# Fitting an antibody to IscX

The surface this antibody Fv covers is a patch of helices and loops where charged and hydrophobic side chains mingle. It belongs to IscX, an Fe-S assembly protein from an Alphaproteobacteria bacterium. All structures and binding outcomes here are computer predictions, not laboratory measurements.

Target: MALNWSDVDELANALEKLYPQTDLSVLEYDELRAMVAGIDGFDDASVPDDDDMESVVRAWIGIQFPEDAERVNSEDVD

Starting design: VH: EVQLQQSGPELVKPGASVKISCKASGYTFPVYAANWVKQSHGKSLEWIGNIKWKSGVTSYNQKFKGKATLTVDKSSTTAYMELRSLTSEDSAVYYCTRNYVLFGELDYWGQGTTLTVSS VL: DIVMTQSHKFMSTSVGDRVSITCKASQDISSKLAWYQQKPGQSPKLLIYSASHRHTGVPDRFTGSGSGTDFTFTISSVQAEDLAVYYCQQDDDTPYTFGGGTKLEIK

Co-folded model of the target and the binder:
Amino acid sequence: MALNWSDVDELANALEKLYPQTDLSVLEYDELRAMVAGIDGFDDASVPDDDDMESVVRAWIGIQFPEDAERVNSEDVD
Amino acid sequence: EVQLQQSGPELVKPGASVKISCKASGYTFPVYAANWVKQSHGKSLEWIGNIKWKSGVTSYNQKFKGKATLTVDKSSTTAYMELRSLTSEDSAVYYCTRNYVLFGELDYWGQGTTLTVSS
Amino acid sequence: DIVMTQSHKFMSTSVGDRVSITCKASQDISSKLAWYQQKPGQSPKLLIYSASHRHTGVPDRFTGSGSGTDFTFTISSVQAEDLAVYYCQQDDDTPYTFGGGTKLEIK
């Protein structure tokens, strides 16, 4: 199945599999675009906006640092 | 669990300096920056600046350059803000908070430190 | 510095009502806007980032919209516990700047 920039979790998992030692504190968006373009099954001719790239980086952080995948504190109510 | 535990309230005299601490735990520091925010009278919020945990690089709101100095101690996972030449206008609640270095939203906040500058 | 303006300092509403709070930026900030809730005696809490994305655990009744210079924060069905001051904040450029806040009062 072809991946595109909206497949945020799938892209993040593929990126971690391919580049498990990536330092997300210094990652540039140009680097991210090149990494994503190299993922097998990625097929999206569109130019990603900052929101697309941001979403992928946020998901990738959650994979590398599961405790940082933001838990709301106990004072939040549904 | 992310925690940002700030030092207790301070009552100080004009002209003195104060150093407020923020003990951080429960997250992976190199991808984050420590930020400081001033809240006067419980209403307005002003970003003072931040410091990246990994590099120690600082960014300051120009309004607070010369007033605030931000540092981190990686070994104790503690961020510090020193405020100098205190006046009554520095009386406020000061929050430490964090952002992931690539994004600017402040997703976790300390409990705040009340600073009172009075004779 | 980018000036963030919340034109209403106070808004009064009732439980179950829909309320919208506006925020205007002095220049185009794309979607780089966050919304915070500060309940009495508490620290601010992040509700919305990137104009429209809910932070983890934030109830569905809280939504954000807009891009460029005009942004809206909406509570679809106000609850009593939503008594708070709501702040917008831009993160497009440093210094990060906040709106003056909008206090939501619940009748």

Numbering runs sequentially along each chain. Each mutant is built on, and compared with, the best design so far.

## Mutant 1

Q: Does heavy E105A with light T94S make the binder less effective?

A: Yes, it is predicted to be less effective. Heavy E105 forms a salt bridge with target R58, despite lying near target E54; light T94 has no steady contact. The mutant cannot be placed confidently, perhaps because alanine cannot form that bridge.

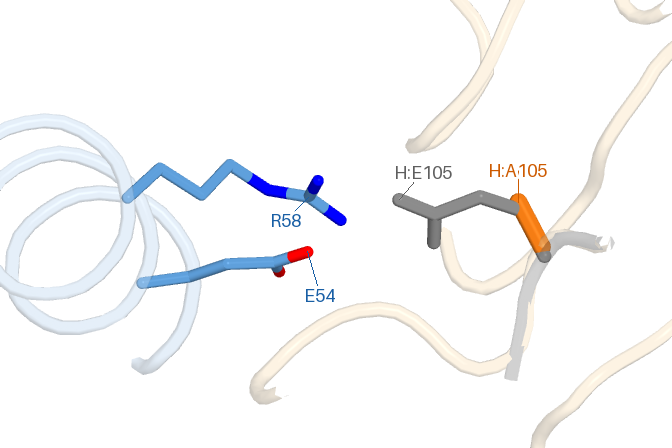
Heavy E105A, laid onto the earlier pose, by target E54 and R58, with the old side chain gray, the new orange and the target's residues blue. Only one of the repeated predictions is pictured each time, with dashes for its possible hydrogen bonds; the description keeps to bonds found in a majority of the models.

## Mutant 2

Q: How would you characterise the effect of heavy Y100E/L102F?

A: Unfavourable: predicted binding suffers. Heavy Y100 packs against target L24 and I61 and hydrogen-bonds to the L24 backbone, while heavy L102 only grazes the target. No reliable pose emerges. A charge probably suits this hydrophobic spot poorly, though phenylalanine may contribute.

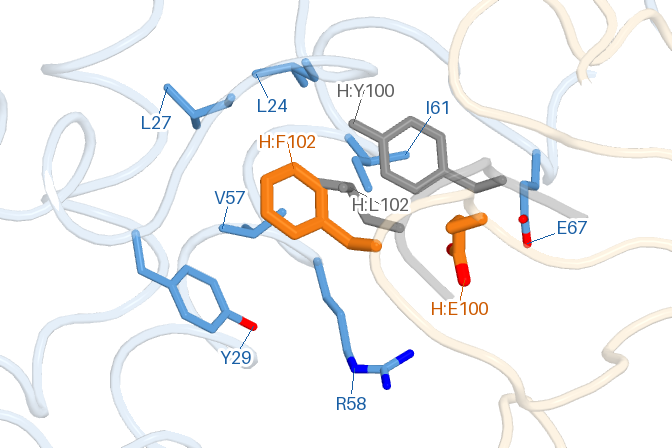
Heavy Y100E/L102F among target L24, L27, V57 and I61.

## Mutant 3

Q: Should I prioritize heavy G26N/V31K?

A: No; predicted binding falls. Heavy G26 brushes target D68, and heavy V31 rests on target S25 and F65. The mutant's placement is uncertain, possibly because lysine is a poor substitute for a compact hydrophobic group beside F65.

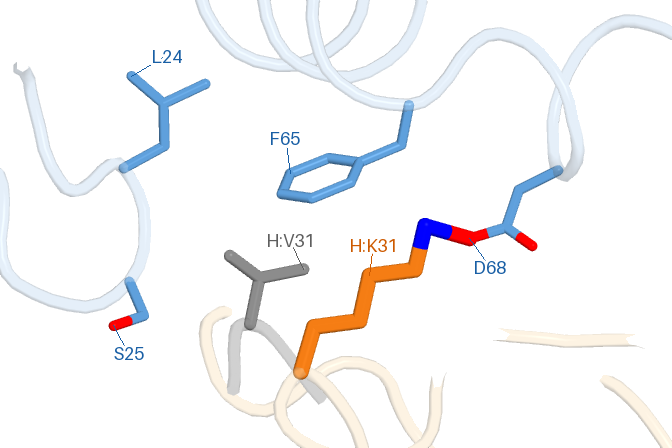
Heavy V31K near target S25 and F65.

## Mutant 4

Q: Does heavy F103D with light K32Y bind less well than the best design so far?

A: Yes, less well in the prediction. Heavy F103 lies against target E54, V57, R58 and I61, and light K32 pairs with target D50. No dependable pose remains. Losing either the ring's packing or the salt bridge could explain it.

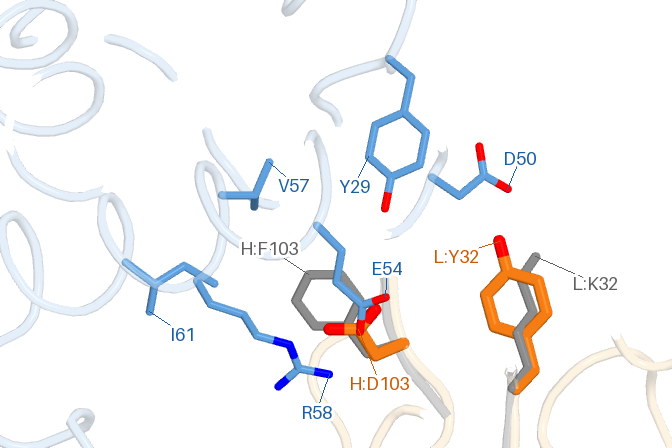
Heavy F103D and light K32Y, laid onto the earlier pose, by target D50, E54, V57 and R58.

## Mutant 5

Q: In which direction does heavy Y100A/V101G push binding?

A: Downward, as modelled. These CDR-H3 side chains cover target L24, I61 and S25. Trimming both leaves no convincing pose, presumably because too little remains to pack.

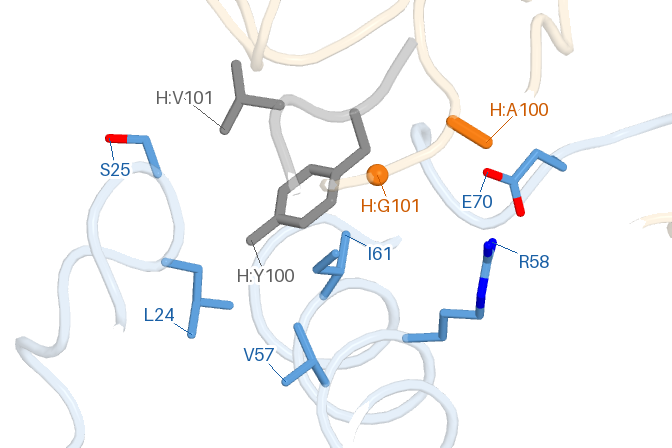
Heavy Y100A/V101G, laid onto the earlier pose, near target L24, S25 and I61.

## Mutant 6

Q: Does heavy V31I/L102K make the binder less effective?

A: No, it is predicted to be about as effective. Heavy I31 keeps valine's contacts with target S25 and F65. In a shifted pose, heavy K102 packs against target V26 and L27, hydrogen-bonds to the L27 backbone and forms a salt bridge with E28. These additions bring no net gain, and neither mutation is kept.

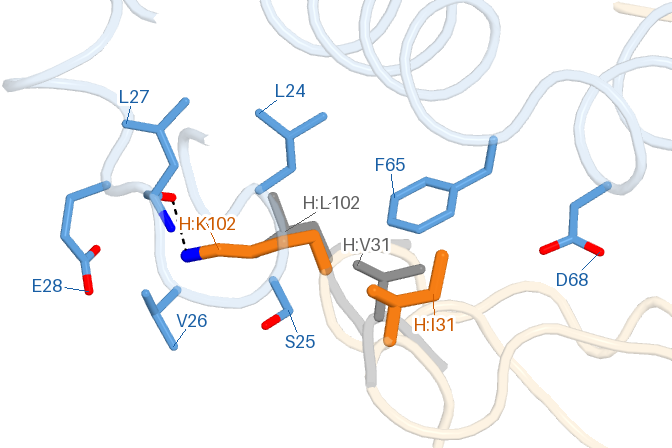
Heavy V31I/L102K by target V26, L27, E28 and F65.

## Mutant 7

Q: How would you characterise the effect of heavy V31I with light T56W?

A: Favourable: predicted binding improves, and both mutations carry forward. Heavy I31 holds target F65 but leaves S25. In CDR-L2, light W56 lies against target R71, where threonine touched E70, and heavy E105 no longer crowds target E54. An indole stacks well against arginine, which may help, but neither mutation is tested alone.

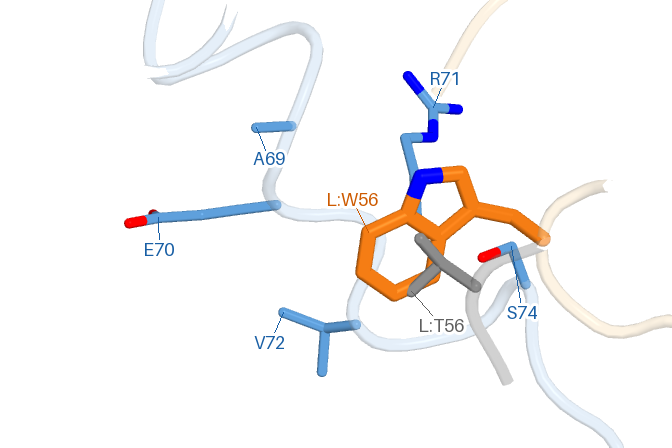
Light T56W near target E70 and R71.

## Mutant 8

Q: Should I prioritize heavy L102G with light S50G?

A: No; predicted binding falls sharply. Heavy L102 now rests on target S25, and light S50 hydrogen-bonds to target E54. Glycine offers neither side-chain contact and may loosen both loops, which could explain why no pose is trustworthy.

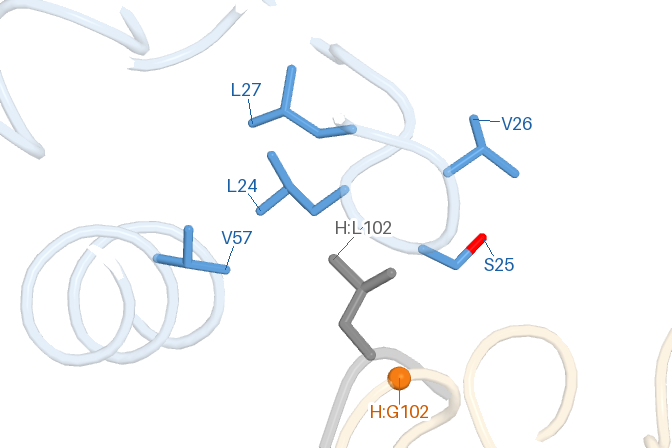
Heavy L102G beside target L24, S25, V26 and L27.

## Mutant 9

Q: Does heavy P30E/V101T bind less well than the best design so far?

A: No, about as well in the prediction. Heavy P30 skims target S25, whereas E30 reaches target F65. Heavy T101, shaped like valine, trades packing on target S25 for a hydrogen bond to its backbone, and heavy L102 gains target V26. The exchange seems even and is not kept.

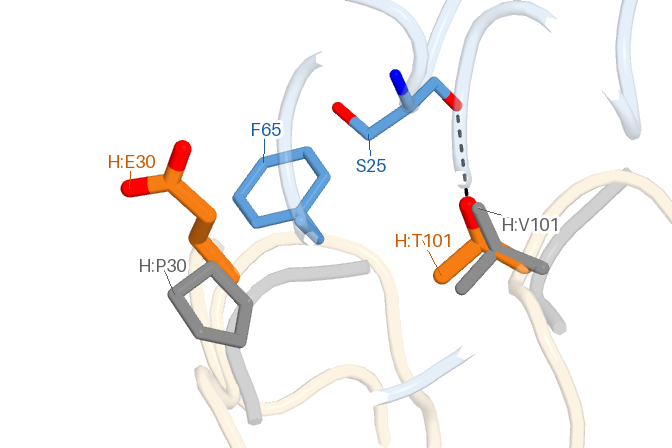
Heavy P30E/V101T with target S25 and F65.

## Mutant 10

Q: In which direction does heavy L102T/F103I push binding?

A: Downward, as modelled, with no settled pose. The original pair covers target S25, E54, V57 and R58. Both replacements are smaller and branch near the backbone, so they may fill that surface less well.

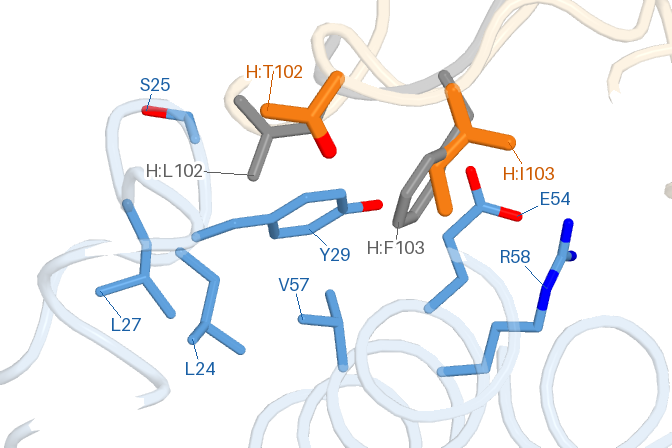
Heavy L102T/F103I near target S25, E54, V57 and R58.

## Mutant 11

Q: Does heavy G26S with light S50R make the binder less effective?

A: No, predicted binding is about the same. Heavy position 26 loses its faint touch on target R71. As the pose shifts, light R50 replaces serine's hydrogen bond to target E54 with salt bridges to D51 and E54 and a hydrogen bond to S55. It also approaches target R58, and repulsion may cancel the gain. Neither mutation is kept.

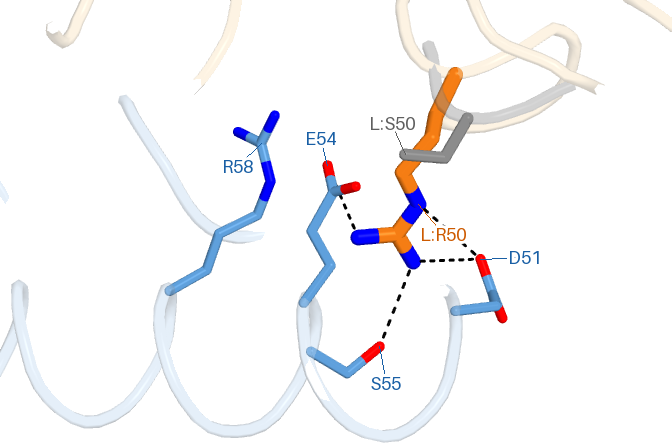
Light S50R among target D51, E54, S55 and R58.

## Mutant 12

Q: How would you characterise the effect of heavy Y27N/F103Y?

A: Unfavourable: predicted binding suffers, and the pose is unresolved. Heavy Y27 hardly reaches target D68, while heavy F103 sits against target E54, V57 and R58. An added hydroxyl may fit badly there, or losing Y27 may unsettle CDR-H1.

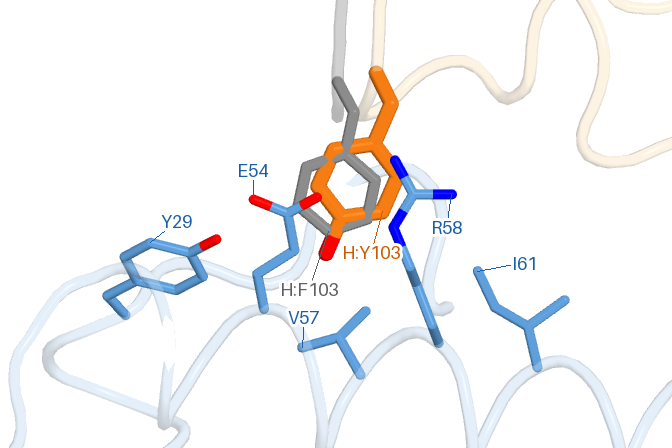
Heavy F103Y by target E54, V57, R58 and I61.

## Mutant 13

Q: Should I prioritize heavy Y100L with light S30R?

A: Yes; predicted binding rises, and both mutations carry forward. Heavy L100 gives up tyrosine's hydrogen bond to target L24 and its packing on V57, keeps I61 and gains V72. Light R30 forms a salt bridge with target D50, which serine only grazed. The pose shifts: light K32 switches from target D50 to E54, and heavy L102 gains target L24 and V26. Hydrophobic fit and charge pairing may both contribute.

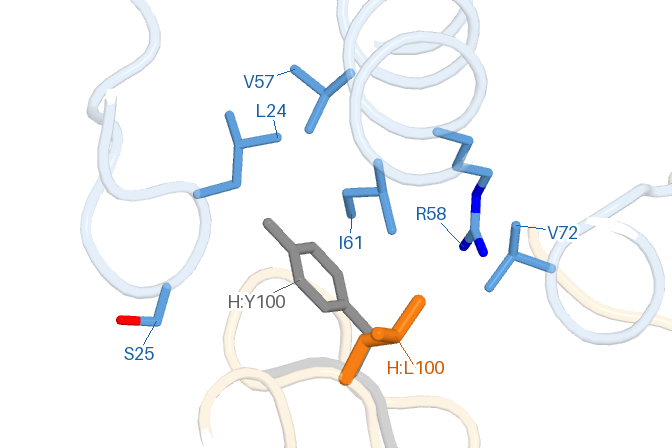
Heavy Y100L near target L24, V57, I61 and V72.

## Mutant 14

Q: Does heavy I31V/L102F bind less well than the best design so far?

A: Yes, far less well in the prediction, and without a credible pose. Heavy I31 touches target F65, and heavy L102 now lies along the target loop from L24 to L27. A rigid ring may be too bulky there, although shortening I31 could also cost something.

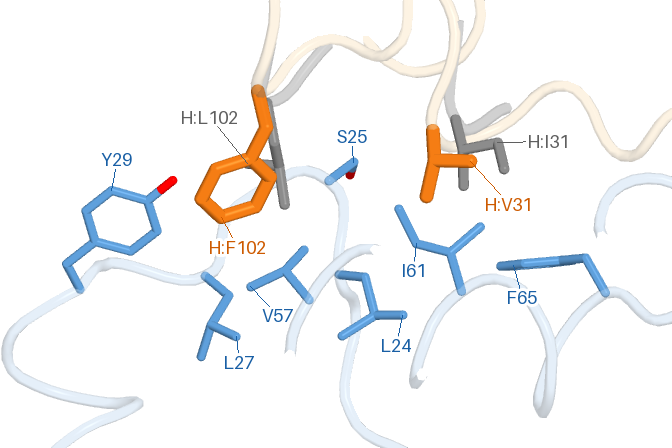
Heavy I31V/L102F with target L24, S25, L27 and F65.

## Mutant 15

Q: In which direction does heavy Y32F with light Y49L push binding?

A: Nowhere much, as modelled. Heavy F32 packs against target D68, where tyrosine merely brushed V72. In the framework, light L49 reaches target V72 but loses tyrosine's packing on R58 and S74 and its hydrogen bond to the S74 backbone. Gains and losses appear to balance, and neither mutation is kept.

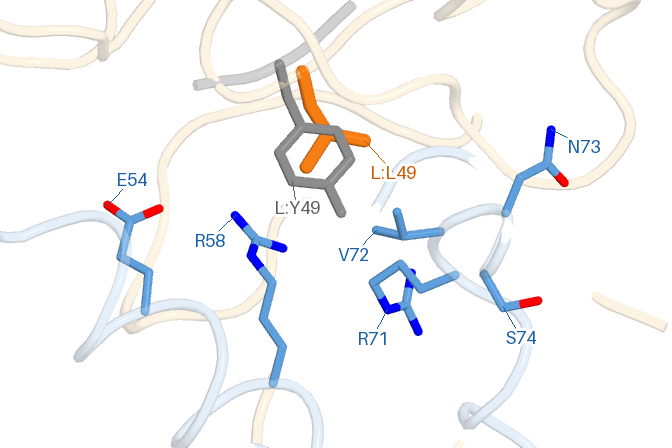
Light Y49L near target R58, V72 and S74.

## Mutant 16

Q: Does heavy I31V/R98L make the binder less effective?

A: Yes, it is predicted to be less effective. Heavy V31 keeps target F65 and adds L24 and S25, while heavy L98 loses arginine's slight touch on target R71. These contacts do not explain the decline.

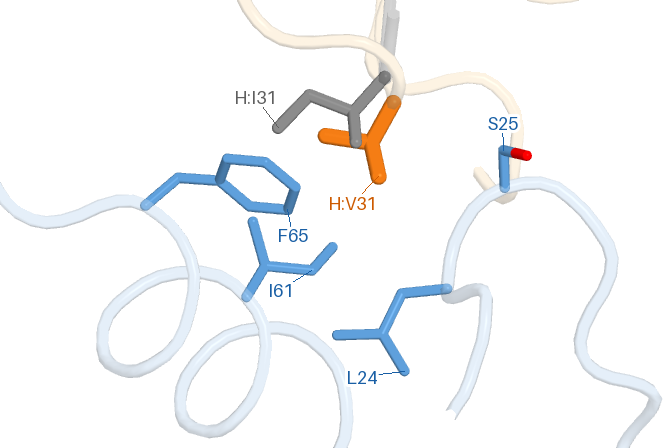
Heavy I31V beside target L24, S25 and F65.

## Mutant 17

Q: How would you characterise the effect of heavy V101L with light W56T?

A: Very unfavourable: predicted binding drops steeply, and the pose shifts. Heavy L101 rests on target S25, as valine does. Light W56 lies against target E70 by this stage, but threonine makes no lasting contact. The missing indole is a plausible cause, though the larger leucine may matter too.

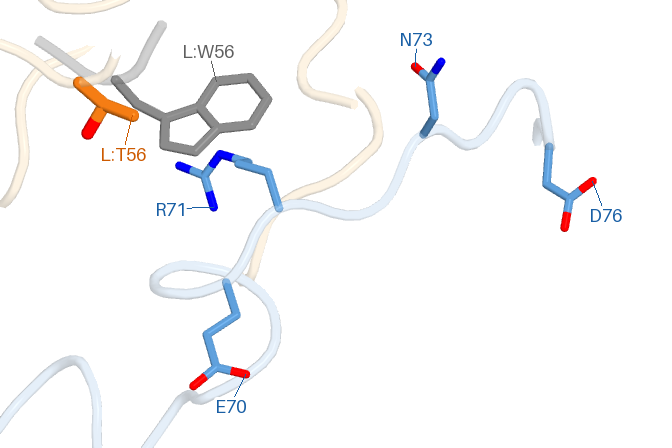
Light W56T near target E70 and R71.

## Mutant 18

Q: Should I prioritize heavy T28S/V57E?

A: Yes; predicted binding rises, and both mutations are kept. Like threonine, heavy S28 touches target F65 and hydrogen-bonds to target D68 through backbone and side chain. Heavy position 57, in CDR-H2, makes no steady contact before or after. The contacts leave this gain unexplained.

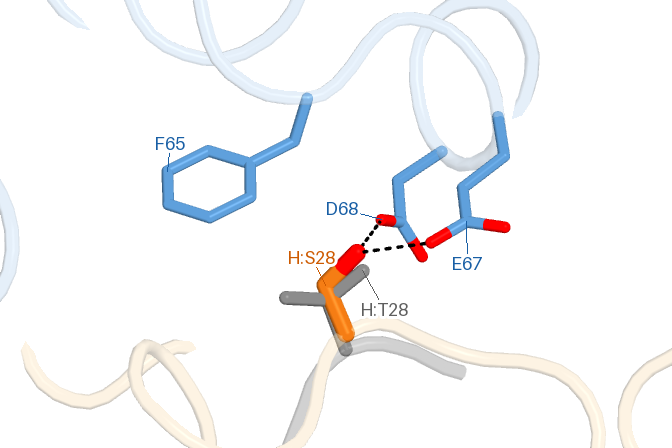
Heavy T28S by target F65, E67 and D68.

## What IscX wants from a binder

The overall best is mutant 18, carrying heavy T28S/V31I/V57E/Y100L and light S30R/T56W. It is predicted to bind far better than the starting design, with moderate confidence in the modelled interface.

Final design: VH: EVQLQQSGPELVKPGASVKISCKASGYSFPIYAANWVKQSHGKSLEWIGNIKWKSGETSYNQKFKGKATLTVDKSSTTAYMELRSLTSEDSAVYYCTRNLVLFGELDYWGQGTTLTVSS VL: DIVMTQSHKFMSTSVGDRVSITCKASQDIRSKLAWYQQKPGQSPKLLIYSASHRHWGVPDRFTGSGSGTDFTFTISSVQAEDLAVYYCQQDDDTPYTFGGGTKLEIK

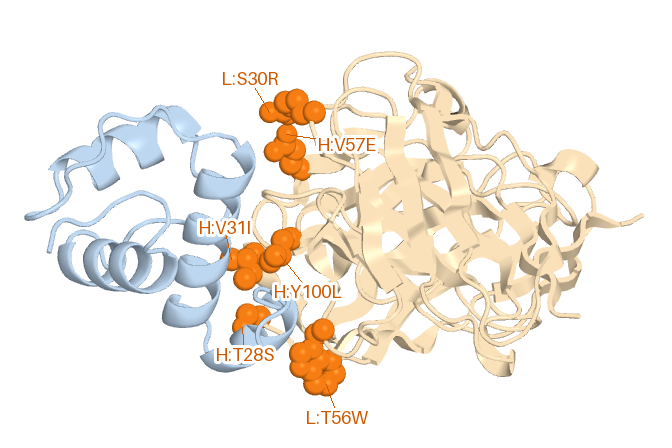
The final complex, with the target pale blue, the binder pale orange and side chains that differ from the start as orange spheres.

The predictions favor a hydrophobic CDR-H3: heavy L100 against target I61 and V72, a valine-sized heavy 101 on target S25, heavy L102 along target L24 to L27, and heavy F103 over target E54, V57 and R58. Alongside it, they favor heavy I31 on target F65, a small hydroxyl side chain at heavy 28 for target D68, and light W56 near target E70 and R71.

Complementary charges surround this core. Light R30 and K32 meet target D50 and E54, heavy K54 meets target D23, and heavy E105 meets target R58. Light S50 adds a hydrogen bond to target E54.

The predictions disfavor replacing heavy F103, placing glutamate or alanine at heavy 100, and placing glycine, threonine or phenylalanine at heavy 102. Extra salt bridges alone do not ensure a predicted gain. Because every mutation arrives with a partner, each preference remains an inference.